# Fitting a nanobody to CheX

A binder at this site on CheX, a chemotaxis protein from Eubacteriales, faces a surface of mixed chemistry. Valines and phenylalanines sit among acidic and basic side chains, and helices lie beside a strand with backbone groups available for hydrogen bonding. The problem is to cover the greasy parts without leaving the polar ones cut off from water and short of partners.

The target sequence, which may be one domain of the protein, is: MNLRIQEVFLLLIDQVLKDVTDQVGGIRLYRNDTLPSGEVCTMHATFEGGYHATLVLCAELPLLTRLAQRMLQQEHVSAQDIEDLAKEYFNVICGHIAVGLFRAEHISSRFSVPHASVGSYTPEKDTDAQSVLNYVSDQNENAQIIHCVLNESKSIKE

The starting binder, a nanobody of 116 residues, is: QVQLVESGGGLVQPGGRLRLSCAASGFTSDSYLVQWYRQSPGTERELVAAIVVTDDFGGYGDSVKGRFTISRDNAKTTVYLEMNSLKPEDTATYYCSATYKANEYWGRGTQVTVSS

The two are predicted to dock like this:
């Protein structure tokens, strides 16, 4: 495990999440200690290549609803619109992180399968490789991003 | 059906310039990452430049920084790699790759040769 790269990745996550959410939706995020509650949209992807990790963004549904409204420039958005736009939004976040890691550390990475689903928030049990950042929006919607390193002890050369 | 087609390669003298294009078709949104790679015979592929097509956020490898520029058109269906001050060591097959909605796509490559 390379702790320097992991620290760079965490700094990128924080900066990218704030910047992309503002650019895409005009929504400002601030670091906070409050966990999401109620209905959330959970978005997840796996990074591969020079860095192996999972990234999970869990955001309260009102936050993603506002984001979808801004992205479509419509007041009414369907549940399907929210899910589709959550995938697009998370794809942009992951792309910025990949470019950022390339700029900072010359690490080539890709990410697969942005997946999004709506459901009730369920806190995951902590793991040794898990890093968690919590956020609150300018309208008191909560979000959480979870980073889990897939370490080399899980990889066997094939 | 998603498809990537590279074009713009060729033979050029040292110090010259070329513009590569990566035309993307079959994408239903503009939320994707495009990466340019290059590979010379006997070497591993090298990531040269990358761009988040949605908002034009790009990055470069140290070997090309300051000489290459990655950009996209207004319709966000074509990504360009502008290559200036070309050197013999830039000789390679250049590939574009896209990450879009859970899939990775690759073009077939375009050859760039820099020699007198």
């Amino acid at each position: 495990m390379n702790l320097r790269i992991q620290e760079v990745f965490l700094l990128l996550i924080d900066q990218v999440l704030k910047d992309v959410t503002d650019q895409v939706g005009g929504i400002r995020l601030y670091r906070n200690d409050t966990l999401p509650s109620g209905e959330v949209c959970t978005m997840h992807a796996t990074f591969e290549g020079g860095y192996h990790a999972t990234l999970v963004l869990c955001a309260e549904l009102p936050l993603l609803t506002r984001l979808a409204q801004r992205m479509l420039q419509q007041e009414h958005v369907s549940a399907q619109d929210i899910e589709d736009l959550a995938k697009e939004y998370f794809n942009v976040i992951c792309g910025h992180i990949a470019v950022g890691l390339f700029r900072a550390e010359h690490i080539s990475s890709r990410f697969s399968v942005p997946h999004a689903s709506v459901g009730s928030y369920t806190p995951e049990k902590d793991t040794d490789a898990q890093s968690v950042l919590n956020y609150v929006s300018d309208q008191n919607e909560n979000a959480q991003i979870i980073h889990c390193v897939l370490n080399e002890s899980k990889s066997i050369k094939e | 059906q998603v498809q990537l087609v590279e074009s713009g390669g060729g033979l050029v003298q040292p110090g010259g310039r070329l513009r590569l294009s990566c035309a993307a078709s079959g994408f239903t949104s503009d939320s994707y990452l495009v990466q340019w790679y290059r590979q010379s015979p006997g070497t591993e592929r090298e990531l040269v430049a990358a761009i988040v097509v949605t908002d034009d956020f790009g990055g470069y490898g140290d070997s090309v920084k300051g000489r290459f520029t990655i950009s996209r058109d207004n319709a966000k269906t074509t990504v360009y790699l502008e290559m200036n001050s070309l050197k013999p060591e830039d000789t390679a097959t250049y590939y574009c790759s896209a990450t879009y909605k859970a899939n990775e796509y690759w073009g077939r490559g375009t050859q760039v040769t820099v020699s007198s």

All structures and binding effects described here are inferred by computation, and none is measured. Residues are numbered sequentially along each chain, not by an antibody scheme.

The nanobody has three binding loops, CDR1 to CDR3. In the starting model, CDR1 and CDR2 meet the helical part of the site, CDR3 lies by the strand, and framework residues add further contacts. Each candidate makes one or more swaps in the incumbent, the best design so far, and is compared with it.

1. What happens when CDR2 takes the pair D55E/F57N? Predicted binding is reduced. In the incumbent, the binder's Asp55 hydrogen bonds to the target's His96, while its Phe57 rests against target residues His96, Val99 and Arg103. The swaps lengthen the acid and trade the aromatic ring for a small amide. The candidate cannot be placed reliably on CheX, so its contacts are unknown, and this pairing cannot apportion the blame.

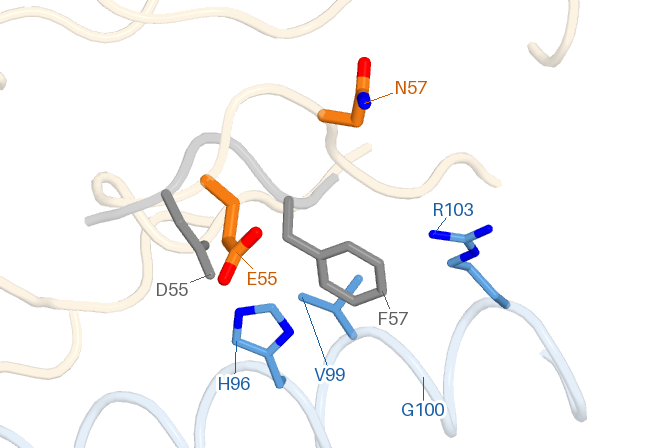
D55E/F57N is laid onto the earlier design's pose near target His96, Val99 and Arg103, with old side chains in gray, new ones in orange and target residues in blue. These views use one predicted model apiece and draw its polar contacts as dashes; a bond that most other predictions lack is treated as absent in the text.

2. How does F57I fare, with an aliphatic side chain in place of the ring? This candidate is expected to be a weaker binder, and its position on the target is uncertain. Isoleucine is hydrophobic too, but it is smaller and branches close to the backbone. It probably cannot span the target's His96, Val99 and Arg103 as the flat ring does.

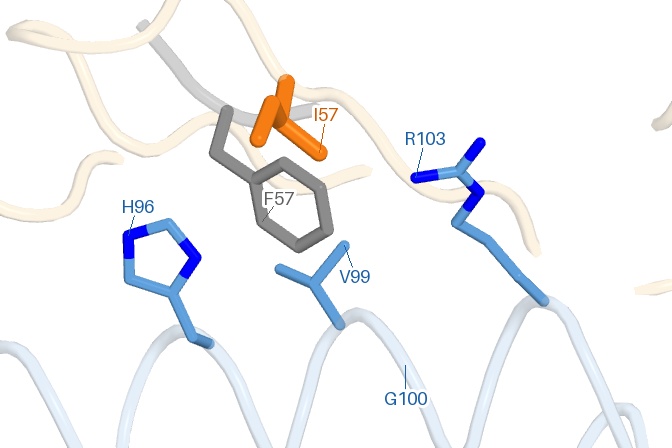
F57I is shown with target His96, Val99, Gly100 and Arg103.

3. What about F57I/G59D, which also puts an acid into CDR2? The pair is predicted to destabilize the complex. The binder's Gly59 only grazes the target's Val99, Phe102 and Arg103. An aspartate might in principle pair with that arginine, but no dependable model emerges to support this. Since F57I is unfavorable alone, the aspartate's own effect remains unclear.

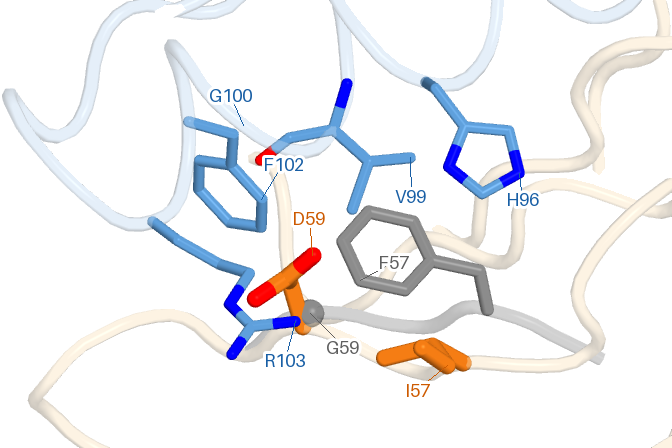
F57I/G59D is overlaid on the earlier pose beside target His96, Val99, Phe102 and Arg103.

4. What does G59W do, exchanging the smallest residue for the largest? It reduces predicted binding. Glycine's faint contact with the target's Val99, Phe102 and Arg103 need not mean there is a cavity to fill. Tryptophan may be too bulky, or the loop may need glycine's backbone freedom. With no trustworthy placement for the candidate, both remain possible.

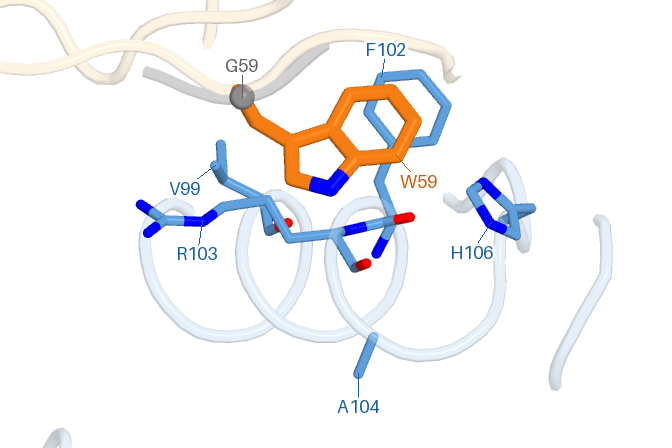
G59W is superimposed on the earlier pose among target Val99, Phe102, Arg103 and His106.

5. How does F57N behave on its own? A weaker binder is expected, so the starting design remains the incumbent. The new contacts cannot be established, but asparagine offers little nonpolar surface to replace the ring on the target's His96, Val99 and Arg103. This swap is thus unfavorable even without the D55E that accompanies it in candidate 1.

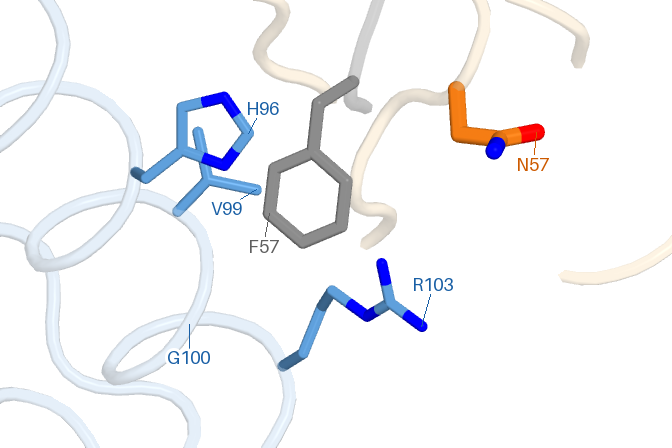
F57N is laid onto the earlier pose next to target His96, Val99 and Arg103.

6. What follows from T99Q, in CDR3? Predicted binding is improved, and this candidate becomes the incumbent. The binder's Thr99 leans on the target's Phe111. Gln99 keeps that contact, extends to the target's Arg110 and hydrogen bonds to the backbone of Phe111. The longer side chain seems to suit the strand because it carries an amide to a backbone group beyond threonine's reach.

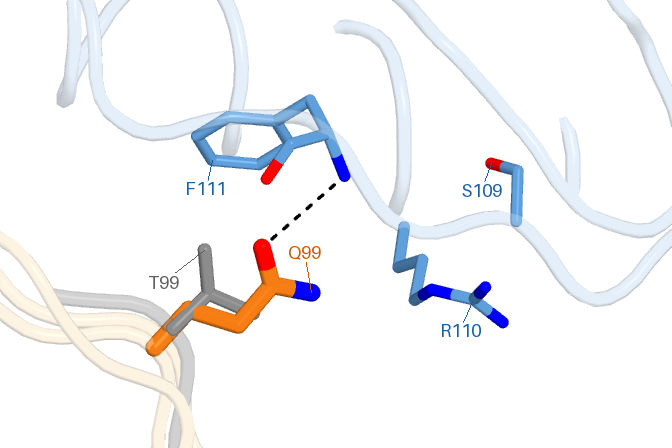
T99Q appears alongside target Ser109, Arg110 and Phe111.

7. Does adding a small hydroxyl side chain to CDR2 with G58S make a difference? It is predicted to stabilize the complex and is carried forward. Serine retains glycine's backbone hydrogen bond to the target's Arg103. The new contacts arise elsewhere: the binder's Leu33 settles against target Gly95, and its Phe57 against target Gly100. Serine may restrain the loop in a shape that sits closer to the helix.

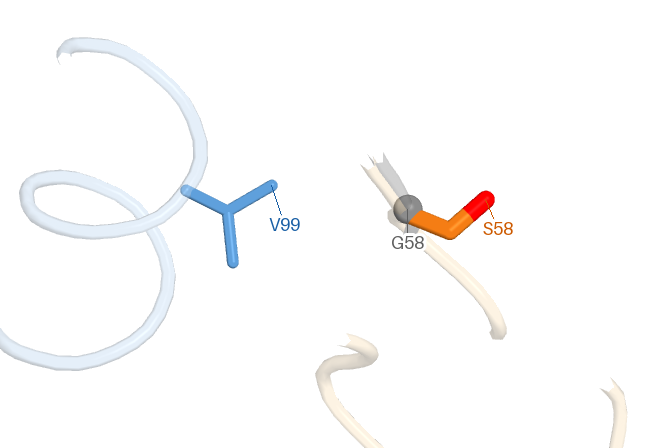
G58S is shown with target Val99.

8. What is the effect of proline in this loop, through F57P? Predicted binding is greatly reduced. The incumbent's Phe57 covers the target's His96, Val99, Gly100 and Arg103, whereas the candidate has no well-defined bound arrangement. Proline removes the aromatic surface and constrains the backbone, so it could also disturb the neighboring residues that hydrogen bond to CheX.

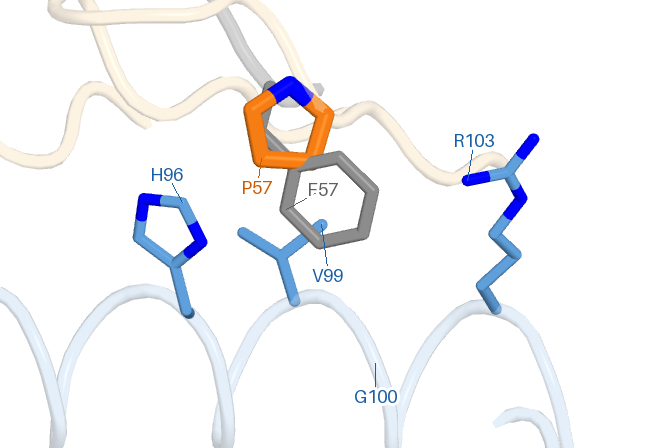
F57P is drawn with target His96, Val99, Gly100 and Arg103.

9. How does D55L compare, replacing an acid with a hydrocarbon of similar shape? The candidate is expected to be a much weaker binder. In the incumbent, Asp55 lies against the target's Gln23 and hydrogen bonds to its His96. Leucine's side chain cannot form that bond, a plausible reason for the drop, though the model is too uncertain to show where it goes.

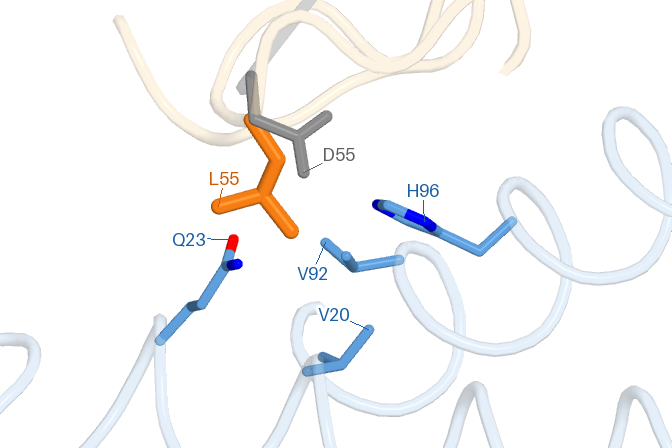
D55L is seen near target Val20, Gln23, Val92 and His96.

10. What comes of G59M, which introduces a flexible, unbranched side chain? It is predicted to destabilize the complex severely. Methionine can often adapt to nonpolar neighbors such as the target's Val99 and Phe102, yet no reliable fit appears. Together with the tryptophan result, this suggests that binder position 59 has little room or depends on glycine's flexibility.

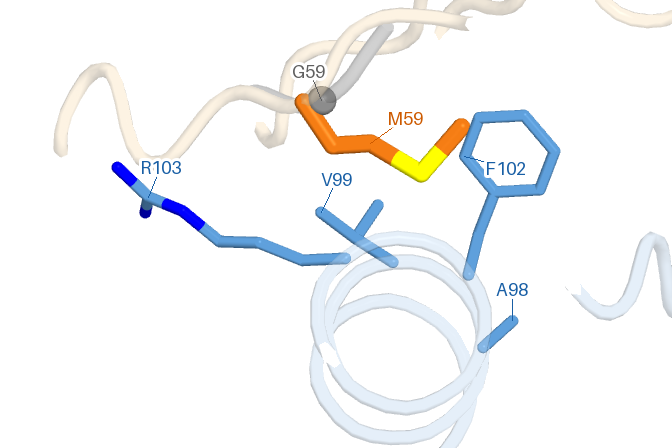
G59M is shown beside target Ala98, Val99, Phe102 and Arg103.

11. Does exchanging one positive residue for another in CDR3, K101R, matter? Yes, the result is expected to be a stronger binder and takes over as incumbent. Lys101 presses against the target's Glu88 and forms a salt bridge with it. Arg101 keeps the bridge without the close packing. Its broad guanidinium group may pair better with the carboxylate, but the contacts alone do not explain the gain.

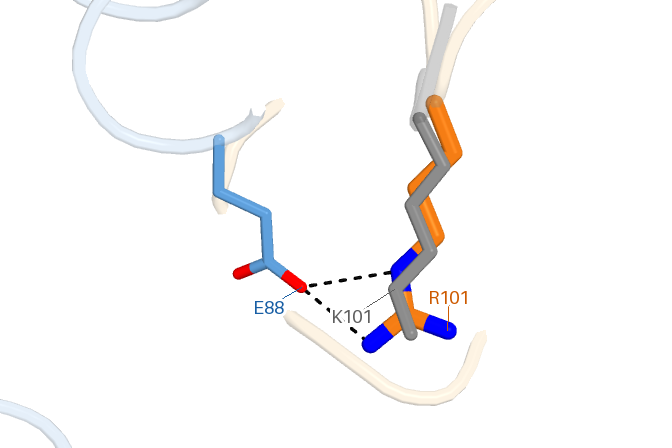
K101R is pictured with target Glu88.

12. What happens when D56G removes an acid from CDR2? Predicted binding is improved, and the swap is kept. Neither aspartate nor glycine makes lasting contact with CheX here, and the binder's Ala102 even loses its packing against target Val113, so the contacts offer no explanation. Glycine might ease a turn in the loop between Asp55 and Phe57.

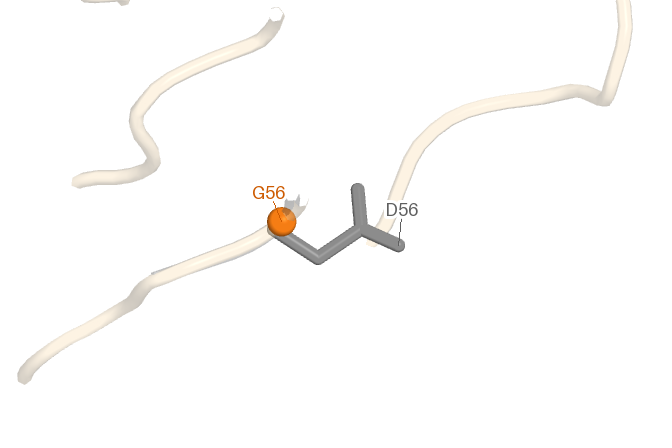
D56G is shown with no target residue close enough to be drawn.

13. How does T54L/Y100H fare, changing CDR2 and CDR3 together? The combination is predicted to stabilize the complex, and both swaps join the incumbent. Leu54 rests on the target's Val92, as threonine does, while His100 preserves tyrosine's packing and hydrogen bonding with target Glu88. The binder's Arg101 also gains contact with target Lys87. Leucine may be a better nonpolar match for valine, or the smaller histidine may let CDR3 settle, but neither swap can be credited separately.

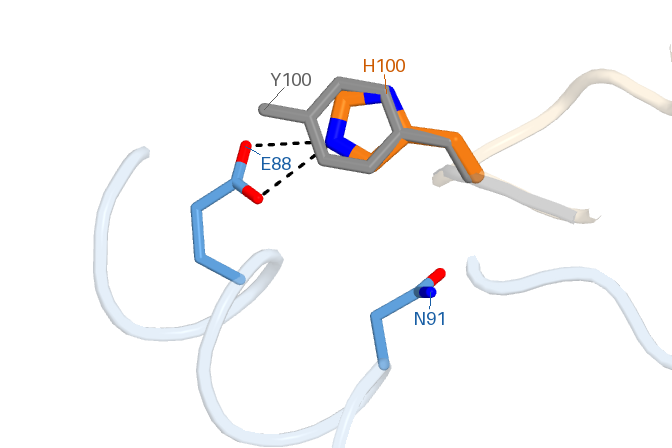
The Y100H swap is shown with target Glu88 and Asn91.

14. What does F57I do now that the surrounding loop has changed? Predicted binding is sharply reduced. Where Phe57 spans the target's His96, Val99 and Arg103, Ile57 reaches only His96, and the binder's Arg101 no longer packs against target Lys87. This supports the inference that the position needs the ring's breadth as well as its hydrophobicity.

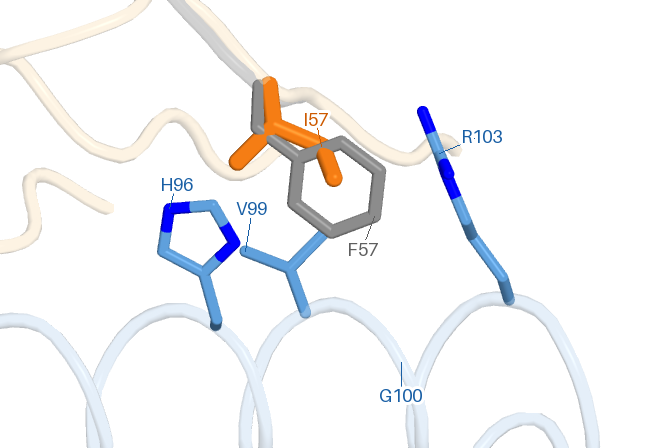
F57I appears with target His96, Val99, Gly100 and Arg103.

15. What results from D55E/E104R, which lengthens an acid in CDR2 and reverses a charge in CDR3? A far weaker binder is expected. The incumbent's Asp55 hydrogen bonds to target Gln23 and His96, and its Glu104 forms a salt bridge with target Arg110. Glutamate at 55 may overshoot its partners, while arginine at 104 would face a like charge. Either could be responsible, and the candidate yields no credible bound structure.

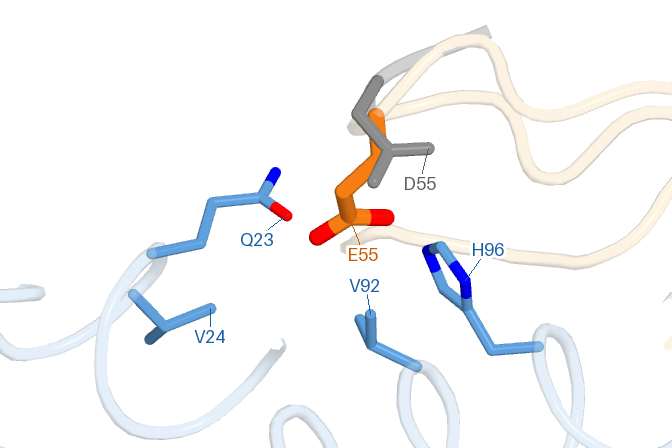
The D55E swap is laid onto the earlier pose near target Gln23, Val24, Val92 and His96.

16. What is the effect of trimming a methyl group from CDR3 with A102G? It is predicted to destabilize the complex, so the incumbent stays. Ala102 sits against the target's Pro114, whereas glycine makes backbone hydrogen bonds to target Asn91 and Val113. The binder's Arg101 is also no longer close to the like charge of target Lys87. However, its His100 loses both packing and hydrogen bonding with target Glu88, and the losses apparently outweigh the gains.

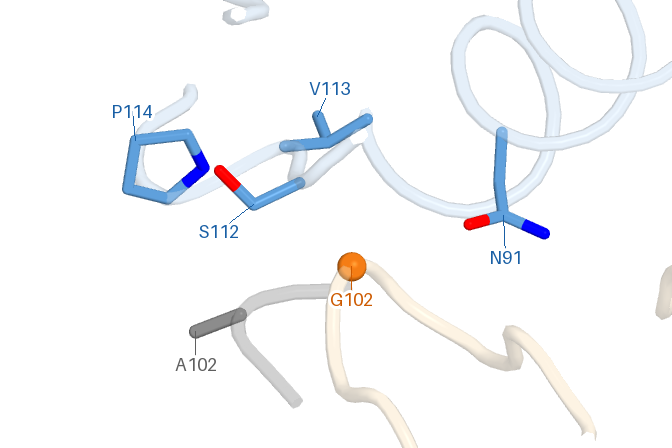
A102G is drawn with target Asn91, Ser112, Val113 and Pro114.

The best design overall is candidate 13, which carries T54L/D56G/G58S/T99Q/Y100H/K101R. It is expected to be a much stronger binder than the starting nanobody, and its interface is modelled with confidence.

Its sequence is: QVQLVESGGGLVQPGGRLRLSCAASGFTSDSYLVQWYRQSPGTERELVAAIVVLDGFSGYGDSVKGRFTISRDNAKTTVYLEMNSLKPEDTATYYCSAQHRANEYWGRGTQVTVSS

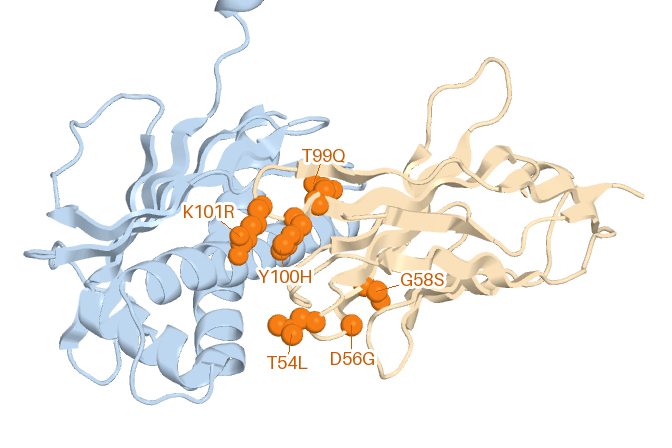
The whole final complex is shown with the target in pale blue, the binder in pale orange and the side chains that differ from the start as orange spheres.

Against the target's helical surface, the predictions favor an aromatic ring at binder position 57, where phenylalanine spans target His96, Val99 and Arg103. They also favor a short acid at 55 to hydrogen bond with target Gln23 and His96. Around these, small residues do best: glycine at 56 and 59, and serine at 58. The binder's Leu33, Leu47, Val52 and Leu54 supply further nonpolar contact, although none is tested alone.

In CDR3, the predictions favor polar side chains that reach their partners. Gln99 bonds to the backbone of target Phe111, and Glu104 pairs with target Arg110. His100 and Arg101 engage target Glu88, joined by Ser29 and Ser31 from CDR1, while Ala102 provides a small contact with target Pro114.

The predictions argue against isoleucine, asparagine or proline at binder position 57, leucine at 55, bulky residues at 59 and glycine at 102. Glutamate at 55, aspartate at 59 and arginine at 104 are also suspect, though each appears only alongside another swap.